A binder for this site on the DUF7768 domain-containing protein from Actinobacteria bacterium ADurb.Bin444 had to cover nonpolar surface without stranding the charges beside it. The target offered V28, A31, M35 and W101, bordered by R20, R24, D27 and R34, and loops bearing H79 and H103. All structures and outcomes described here were computed, and none was measured experimentally.

Target sequence: MKLIYTAGPYRAATPYDVRRNIERARDVAAALWRMGWAVVCPHANSAHLDGVVPEERFLEGDLEMLRRCDALVLIPGWHVSEGSRAEKAEAERHGIPVYVWPHDGAVLAGEVGATP

Starting binder sequence: MSRVFNLRVGDFSFNLRVFKLPDSRVRLEFSSGREAEFKLNEENKDVLGDMLWDWYYEVVEAGVKSEEEYRELFEQFLRMVVEVYEFLGLEVR

Folding the sequences together gives this model.
Amino acid sequence: MKLIYTAGPYRAATPYDVRRNIERARDVAAALWRMGWAVVCPHANSAHLDGVVPEERFLEGDLEMLRRCDALVLIPGWHVSEGSRAEKAEAERHGIPVYVWPHDGAVLAGEVGATP
Amino acid sequence: MSRVFNLRVGDFSFNLRVFKLPDSRVRLEFSSGREAEFKLNEENKDVLGDMLWDWYYEVVEAGVKSEEEYRELFEQFLRMVVEVYEFLGLEVR
């Protein structure tokens, strides 16, 4: 079973836009689950836990989860997200393949052998 | 030079027209009436991906009424993305 990490924007100026970012990330995660990936989606993992620890603790935990994944996929908006850029750099430093949604979507489907 | 790409949901068809323009420019005309024109290369090809994903959402919202339709549309979309990139001479994996 292969494990993939989704990286994309989370923070926004309003709680409404934060929720929108979470929903967009979940849509990509759902597509990856349907393909046969196991998905680490930090947007979905910590969405209701804001404030339990300082934000830096969540970021550290997210990087730890990323380092244990087989792949990282960058989702729309990643190029203007400091967090997503940091995750990309971390994946590259650890030799974890980096893909971009949606144009690498067909390749990602092939990676998990989505056939019986 | 232009080419039409198509997504089908039930009895509905949603078109995207893509134009190859001089000087590495492209123009997109979406079924919703939205248009975009920009310079496109290997370094910024993610911009195209973002626009295609946004359009996919619009098609889902406008046409999908069942899980079967959702699954079939998604498979079409993945293939269409590759075809659009290939038409524009952009590298895909």
């Amino acid at each position: 079973m292969k494990l993939i990490y989704t990286a994309g924007p989370y923070r926004a100026a309003t709680p409404y836009d934060v929720r929108r970012n979470i929903e967009r990330a979940r849509d990509v995660a759902a597509a990856l689950w349907r393909m046969g990936w196991a998905v680490v989606c930090p947007h979905a993992n910590s969405a209701h836990l804001d404030g339990v620890v300082p934000e830096e603790r969540f970021l550290e935990g997210d990087l730890e989860m990323l380092r244990r994944c087989d792949a990282l996929v960058l989702i729309p908006g990643w190029h203007v997200s400091e967090g997503s850029r940091a995750e990309k750099a971390e994946a590259e430093r650890h030799g974890i393949p980096v893909y971009v949604w949606p144009h690498d979507g067909a390749v990602l489907a092939g990676e998990v052998g989505a056939t019986p | 030079m232009s080419r039409v790409f198509n997504l089908r949901v039930g009895d509905f068809s949603f078109n995207l027209r893509v134009f190859k323009l001089p000087d590495s420019r492209v123009r997109l005309e979406f079924s919703s009436g939205r248009e975009a024109e920009f310079k496109l290369n290997e370094e910024n090809k993610d911009v195209l991906g973002d626009m295609l994903w946004d359009w996919y959402y619009e098609v889902v919202e406008a046409g999908v009424k069942s899980e079967e339709e959702y699954r079939e549309l998604f498979e079409q979309f993945l293939r269409m993305v590759v075809e659009v990139y290939e038409f524009l001479g952009l590298e895909v994996r």

The 93-residue minibinder faced the site with two helices and its C-terminal loop. Each trial made one or more replacements in the baseline, the best design up to that point, and was compared with it.

## Trial 1: Y57I

Y57I greatly improved predicted binding and gave a new baseline. Position 57, on the binder's first helix, packed against target D27 as either tyrosine or isoleucine, so the contacts did not explain the gain. A compact, β-branched side chain may have fitted there better than an aromatic ring.

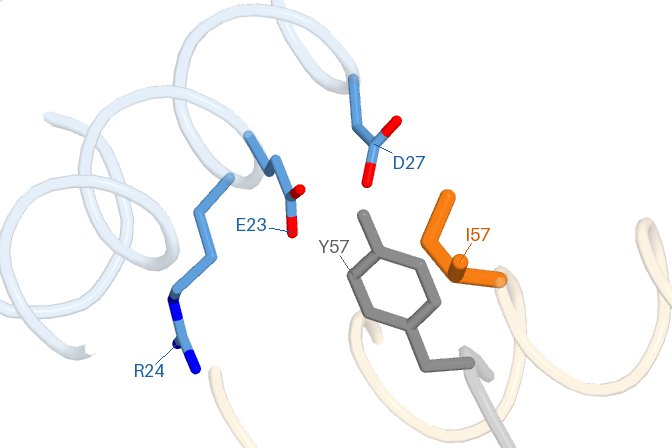
Y57I beside target E23, R24 and D27, with the old side chain gray, the new one orange and the target's residues blue. These views use one predicted model apiece and draw its polar contacts as dashes; the text follows the consensus of the predictions, so the two can differ.

## Trial 2: L78I and R93K

L78I with R93K was a loss for predicted binding and was dropped. On the binder's second helix, I78 kept the leucine's contact with target G105 and added A106. At the C-terminus, R93 had lain against target V107 and formed a salt bridge with D104, whereas lysine held no steady contact. Binder E75 also left target P116. Arginine's broad guanidinium group may have mattered beyond its charge, though neither replacement was tested alone.

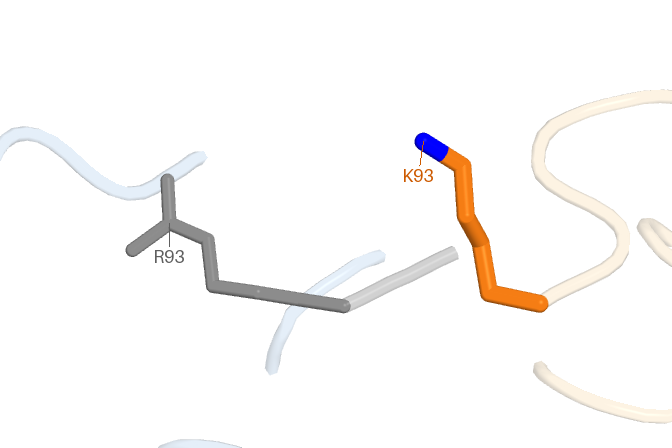
R93K, with the old binder overlaid on the new pose and no target residue near enough to draw.

## Trial 3: D50M, R71D and E91P

Carrying D50M, R71D and E91P, the design was predicted to bind far more strongly, and it became the baseline. On the first helix, M50 retained the aspartate's contact with target P76 and also reached R24, whose long stem suits a nonpolar partner. On the second, R71 had lacked a steady partner, while D71 formed a salt bridge with target R34, displacing binder E67 from that role. In the terminal loop, E91 had only grazed target H103, but P91 made a backbone hydrogen bond to it.

Binder K45 also settled against target H79, and binder D46 shifted its hydrogen bonding to the backbone of target G77 and W78. Credit could not be divided among the three replacements.

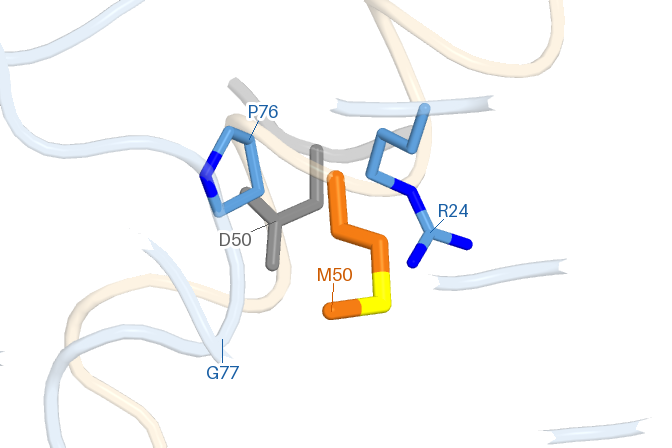
D50M with target R24, P76 and G77.

## Trial 4: K45I and F74L

The variant with K45I and F74L was predicted to bind about as well as the baseline, which stayed in place. On the first helix, I45 lost the lysine's contact with target H79. On the second, F74 had spanned target A31, M35 and W101, while leucine reached only A31. Binder D46 now leaned on target H79, and binder E67 paired with target R34 again. Either these contacts compensated or the lost ones had contributed little.

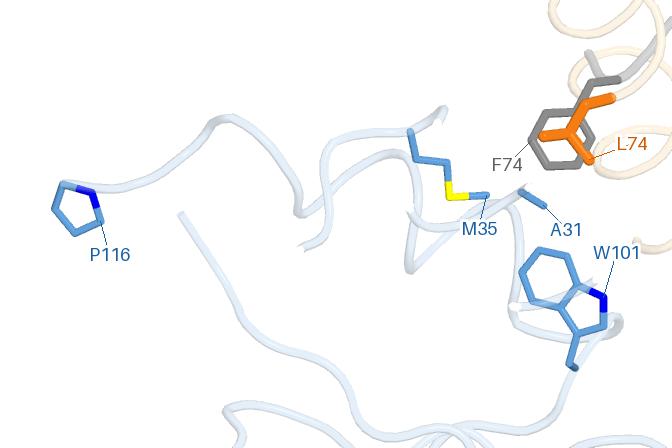
F74L with target A31, M35, W101 and P116.

## Trial 5: D54N and R93E

With D54N and R93E, predicted affinity fell, and neither was kept. D54, on the first helix, had formed salt bridges with target R20 and R24. Neutral asparagine held neither, and binder M50 and W53 also slipped off R24. E93 gave up the arginine's contacts with target V98, Y99, D104 and V107, although binder V92 gained one with H103. Each replacement removed a complementary charge, so either could have caused the decline.

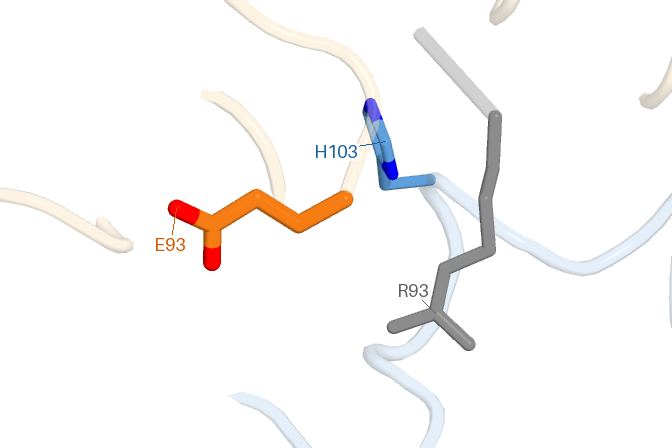
R93E and target H103, with the old binder overlaid on the new pose.

## Trial 6: W53F and D71I

For predicted binding, W53F with D71I was harmful, and the baseline stood. On the first helix, F53 touched the same target residues as tryptophan had: R24, D27, V28 and W101. Uncharged I71 could not maintain the salt bridge to target R34. That loss was the more visible explanation, but a poorer fit of the new ring remained possible.

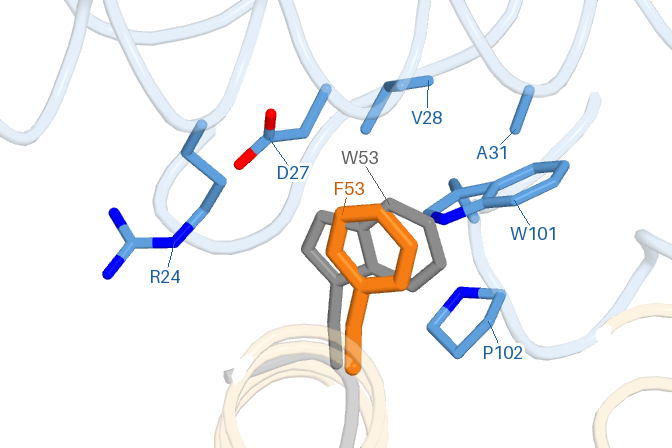
W53F among target R24, D27, V28, A31, W101 and P102.

## Trial 7: D46L, Y85W and R93K

D46L, Y85W and R93K together severely impaired predicted binding and were discarded. From the first helix, D46 had hydrogen-bonded to the backbone of target G77, W78 and H79. A carboxylate suits such a run of backbone amides, whereas leucine merely rested on W78. Binder K45 lost target H79 as well. W85, on the second helix, lay against target H103 as tyrosine had, while K93 only brushed target D104 and V107. The lost polar contacts at 46 and 93 probably contributed, in unknown proportions.

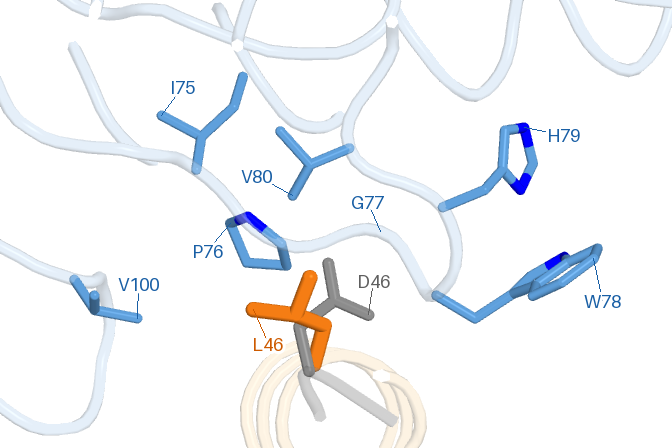
D46L beside target residues I75 through V80, along with V100.

## Trial 8: E42N and I57L

The pairing of E42N and I57L was a setback for predicted binding and went no further. Binder loop residue E42 had made a backbone hydrogen bond to target H79, which asparagine scarcely reached. L57 still packed on target D27, but binder R93 lost target V107. The cause could have been a shifted loop or the different branching of leucine.

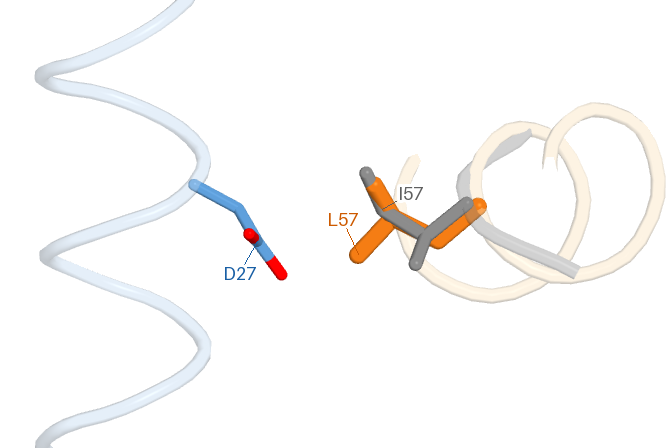
I57L next to target D27.

## Trial 9: E42V and L78V

Carrying E42V and L78V, the binder was expected to be weaker than the baseline and was set aside. V42 lost the hydrogen bond to target H79. V78, like the earlier isoleucine, touched target G105 and A106. Binder P91 lost its hydrogen bond to target H103 and binder R93 left target V107, while binder E67 and V92 picked up target R34 and H103, respectively. Both β-branched residues at 78 had now appeared in poorer designs, though always alongside another replacement.

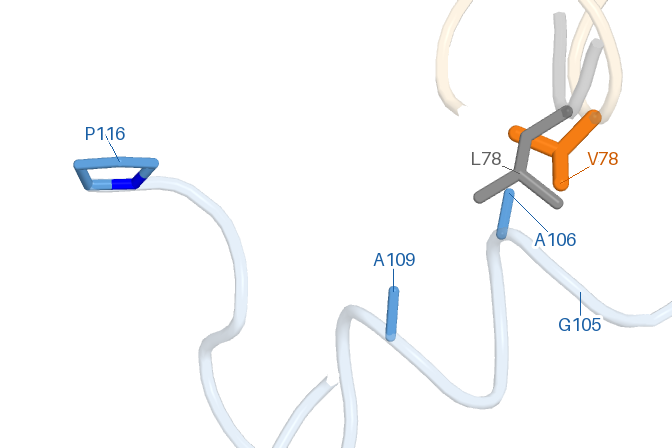
L78V with target G105, A106, A109 and P116.

## Trial 10: M50I, E75D and F77Y

The variant combining M50I, E75D and F77Y was modelled as a weaker binder than the baseline and was not retained. I50 touched target P76 but no longer R24, suggesting that methionine's reach was useful. On the second helix, D75 lost the glutamate's faint contact with target T115 and P116, and Y77 sat on target P102 as phenylalanine had. New hydrogen bonds from binder D46 to target W78 and H79 evidently did not compensate.

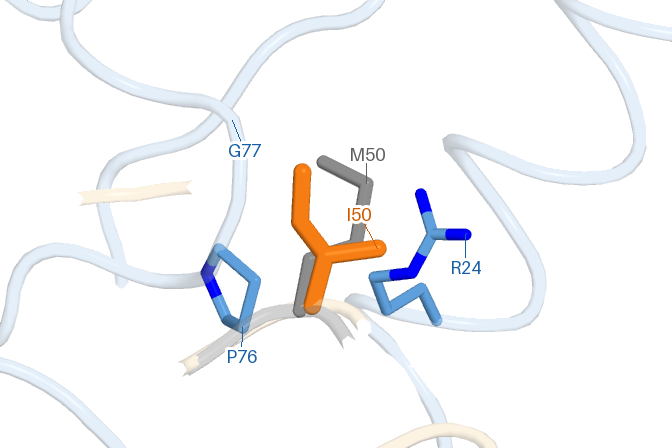
M50I with target R24, P76 and G77.

## Trial 11: D54N and I57F

With D54N and I57F, predicted affinity fell steeply, leaving the baseline unchanged. N54 again lost the salt bridges to target R20 and R24, and binder M50 and W53 again left R24. Binder R93 also lost target V107. F57 still packed on target D27. The drop exceeded that of trial 5, which shared D54N, consistent with an aromatic ring fitting poorly at 57.

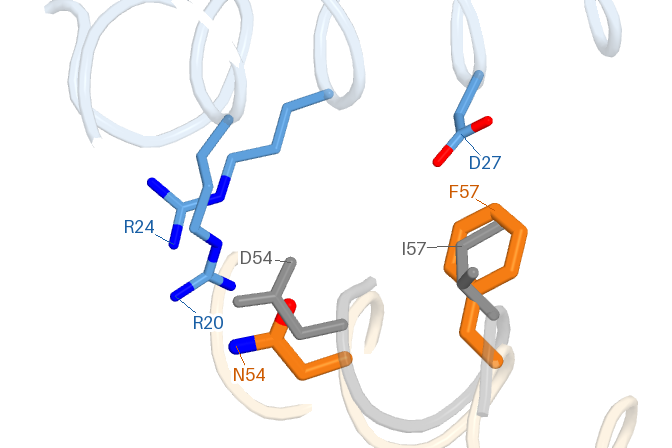
D54N and I57F facing target R20, R24 and D27.

## Trial 12: W53L and F74L

For predicted binding, W53L with F74L was beneficial, and both entered the baseline. L53 kept the tryptophan's contacts with target R24, V28 and W101, and exchanged D27 for P76. L74 again touched only target A31. Binder I57 gained target R24, and binder D46 moved its packing from target W78 to H79, adding a hydrogen bond there. Smaller side chains may have let the helices seat better. Trial 4 had included F74L without a gain, which pointed toward W53L but did not isolate it.

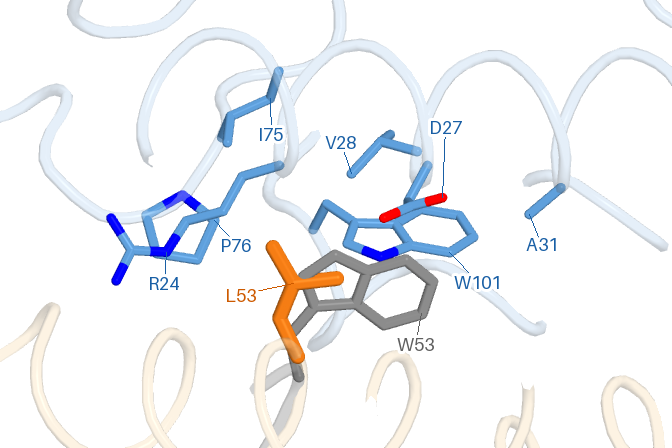
W53L among target R24, D27, V28, A31, I75, P76 and W101.

## Trial 13: M50Y, L53K and L74F

M50Y, L53K and L74F sharply weakened predicted binding and were rejected. The binder adopted a different pose. Y50 left target R24 and P76 for R11, A12 and A13, K53 moved to target V80, and F74 moved from target A31 to H79 and V80. Burying a lysine near target V28, W101 and the positive R24 would probably have been costly, and tyrosine may have crowded position 50. Phenylalanine at 74 had suited the original pose in earlier baselines.

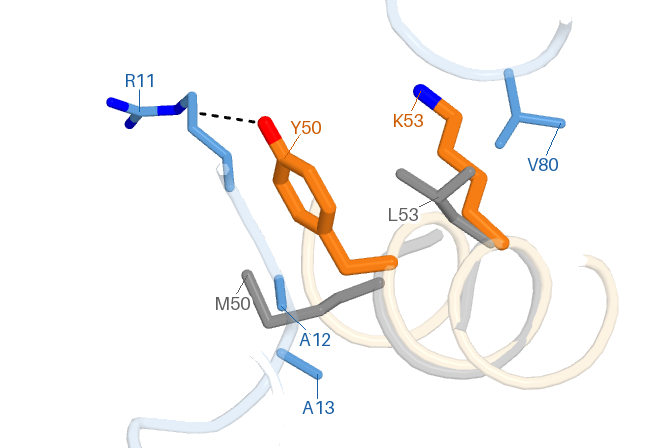
M50Y and L53K with target R11, A12, A13 and V80, with the old binder overlaid on the new pose.

## Trial 14: D71Q and P91L

D71Q with P91L was a loss for computed binding and was not carried forward. Q71 still reached target R34, but through a hydrogen bond instead of a salt bridge. L91 lost the backbone hydrogen bond to target H103 and only skimmed that residue. The missing charge, a looser loop without proline, or both could have been responsible.

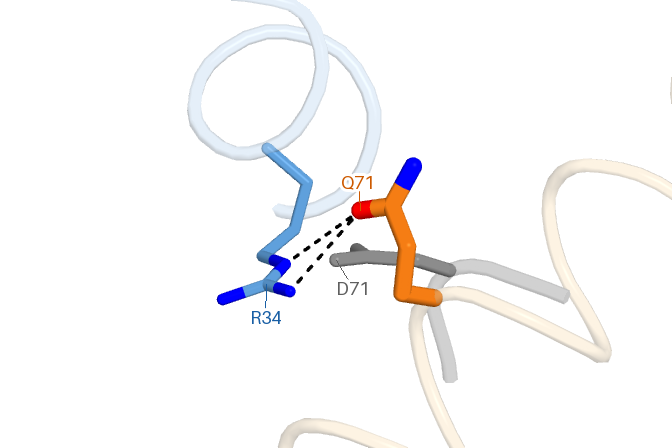
D71Q opposite target R34.

## Trial 15: Y56H and E75P

Carrying Y56H and E75P, the design was expected to bind more strongly, and it became the baseline. On the first helix, Y56 had hardly touched target A31, whereas histidine hydrogen-bonded to target D27, giving that carboxylate a polar partner. E75 had no steady contact in the preceding baseline, but P75 packed against target P116. Binder R79 gained a hydrogen bond to the backbone of that proline, and binder L53 reached target D27, while binder Y70 lost its packing on target A31. Either replacement could have supplied the gain.

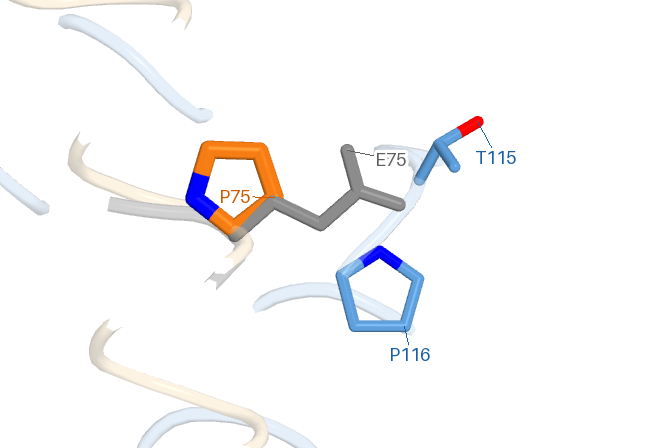
E75P beside target T115 and P116.

## Trial 16: Y70F, L74W and L78E

The variant with Y70F, L74W and L78E was predicted to bind far more weakly than the baseline and was discarded. It could not be placed reliably on the target, so only the old contacts of these second-helix positions were informative. Y70 had hydrogen-bonded to the backbone of target A31 and rested on R34, and phenylalanine lacked its hydroxyl. Tryptophan may have been too large where L74 met target A31. Glutamate introduced a charge where L78 had covered target M35, W101, G105 and A106.

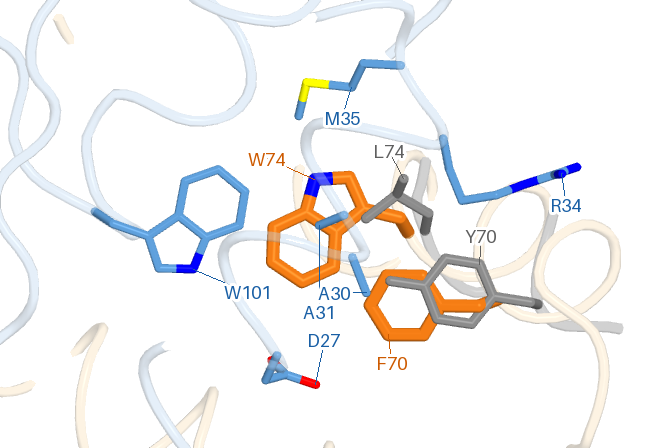
Y70F and L74W near target D27, A30, A31, R34, M35 and W101, with the variant overlaid on the earlier design's pose.

## The resulting design

The design from trial 15 was the best overall, with a confidently modelled interface and far better predicted binding than the start. It carried D50M, W53L, Y56H, Y57I, R71D, F74L, E75P and E91P.

Final binder sequence: MSRVFNLRVGDFSFNLRVFKLPDSRVRLEFSSGREAEFKLNEENKDVLGMMLLDWHIEVVEAGVKSEEEYDELLPQFLRMVVEVYEFLGLPVR

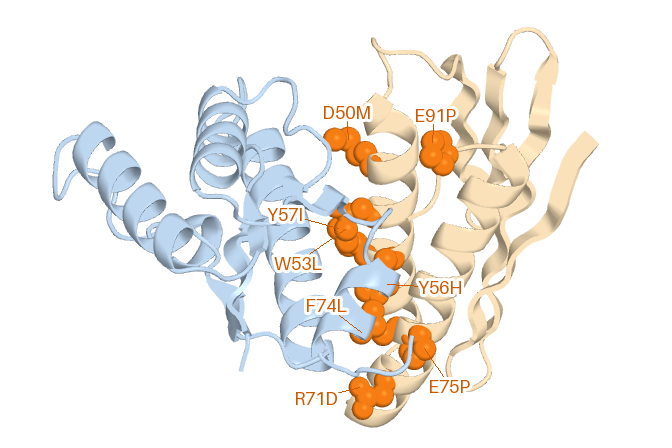
The final complex, with the target pale blue, the binder pale orange and side chains that differ from the start as orange spheres.

## What the predictions favored

The predictions favored an aliphatic center: binder M50, L53 and I57 around target R24, with L53 extending to V28 and W101, and binder L74 and L78 over target A31, M35 and W101. Only isoleucine at 57 was tested alone, so the other preferences rested on combinations.

Around that center, they favored matched polar partners. Binder aspartates at 46, 54 and 71 met the target's G77–H79 loop, R20 and R24, and R34, respectively. Binder H56 and Y70 hydrogen-bonded to target D27 and the A31 backbone, and binder R93 paired with target D104. Binder prolines at 75 and 91 lay against target P116 and H103.

The models argued against neutralizing those aspartates, replacing R93 even with lysine, putting an aromatic ring at 57, or introducing charge at 53 or 78.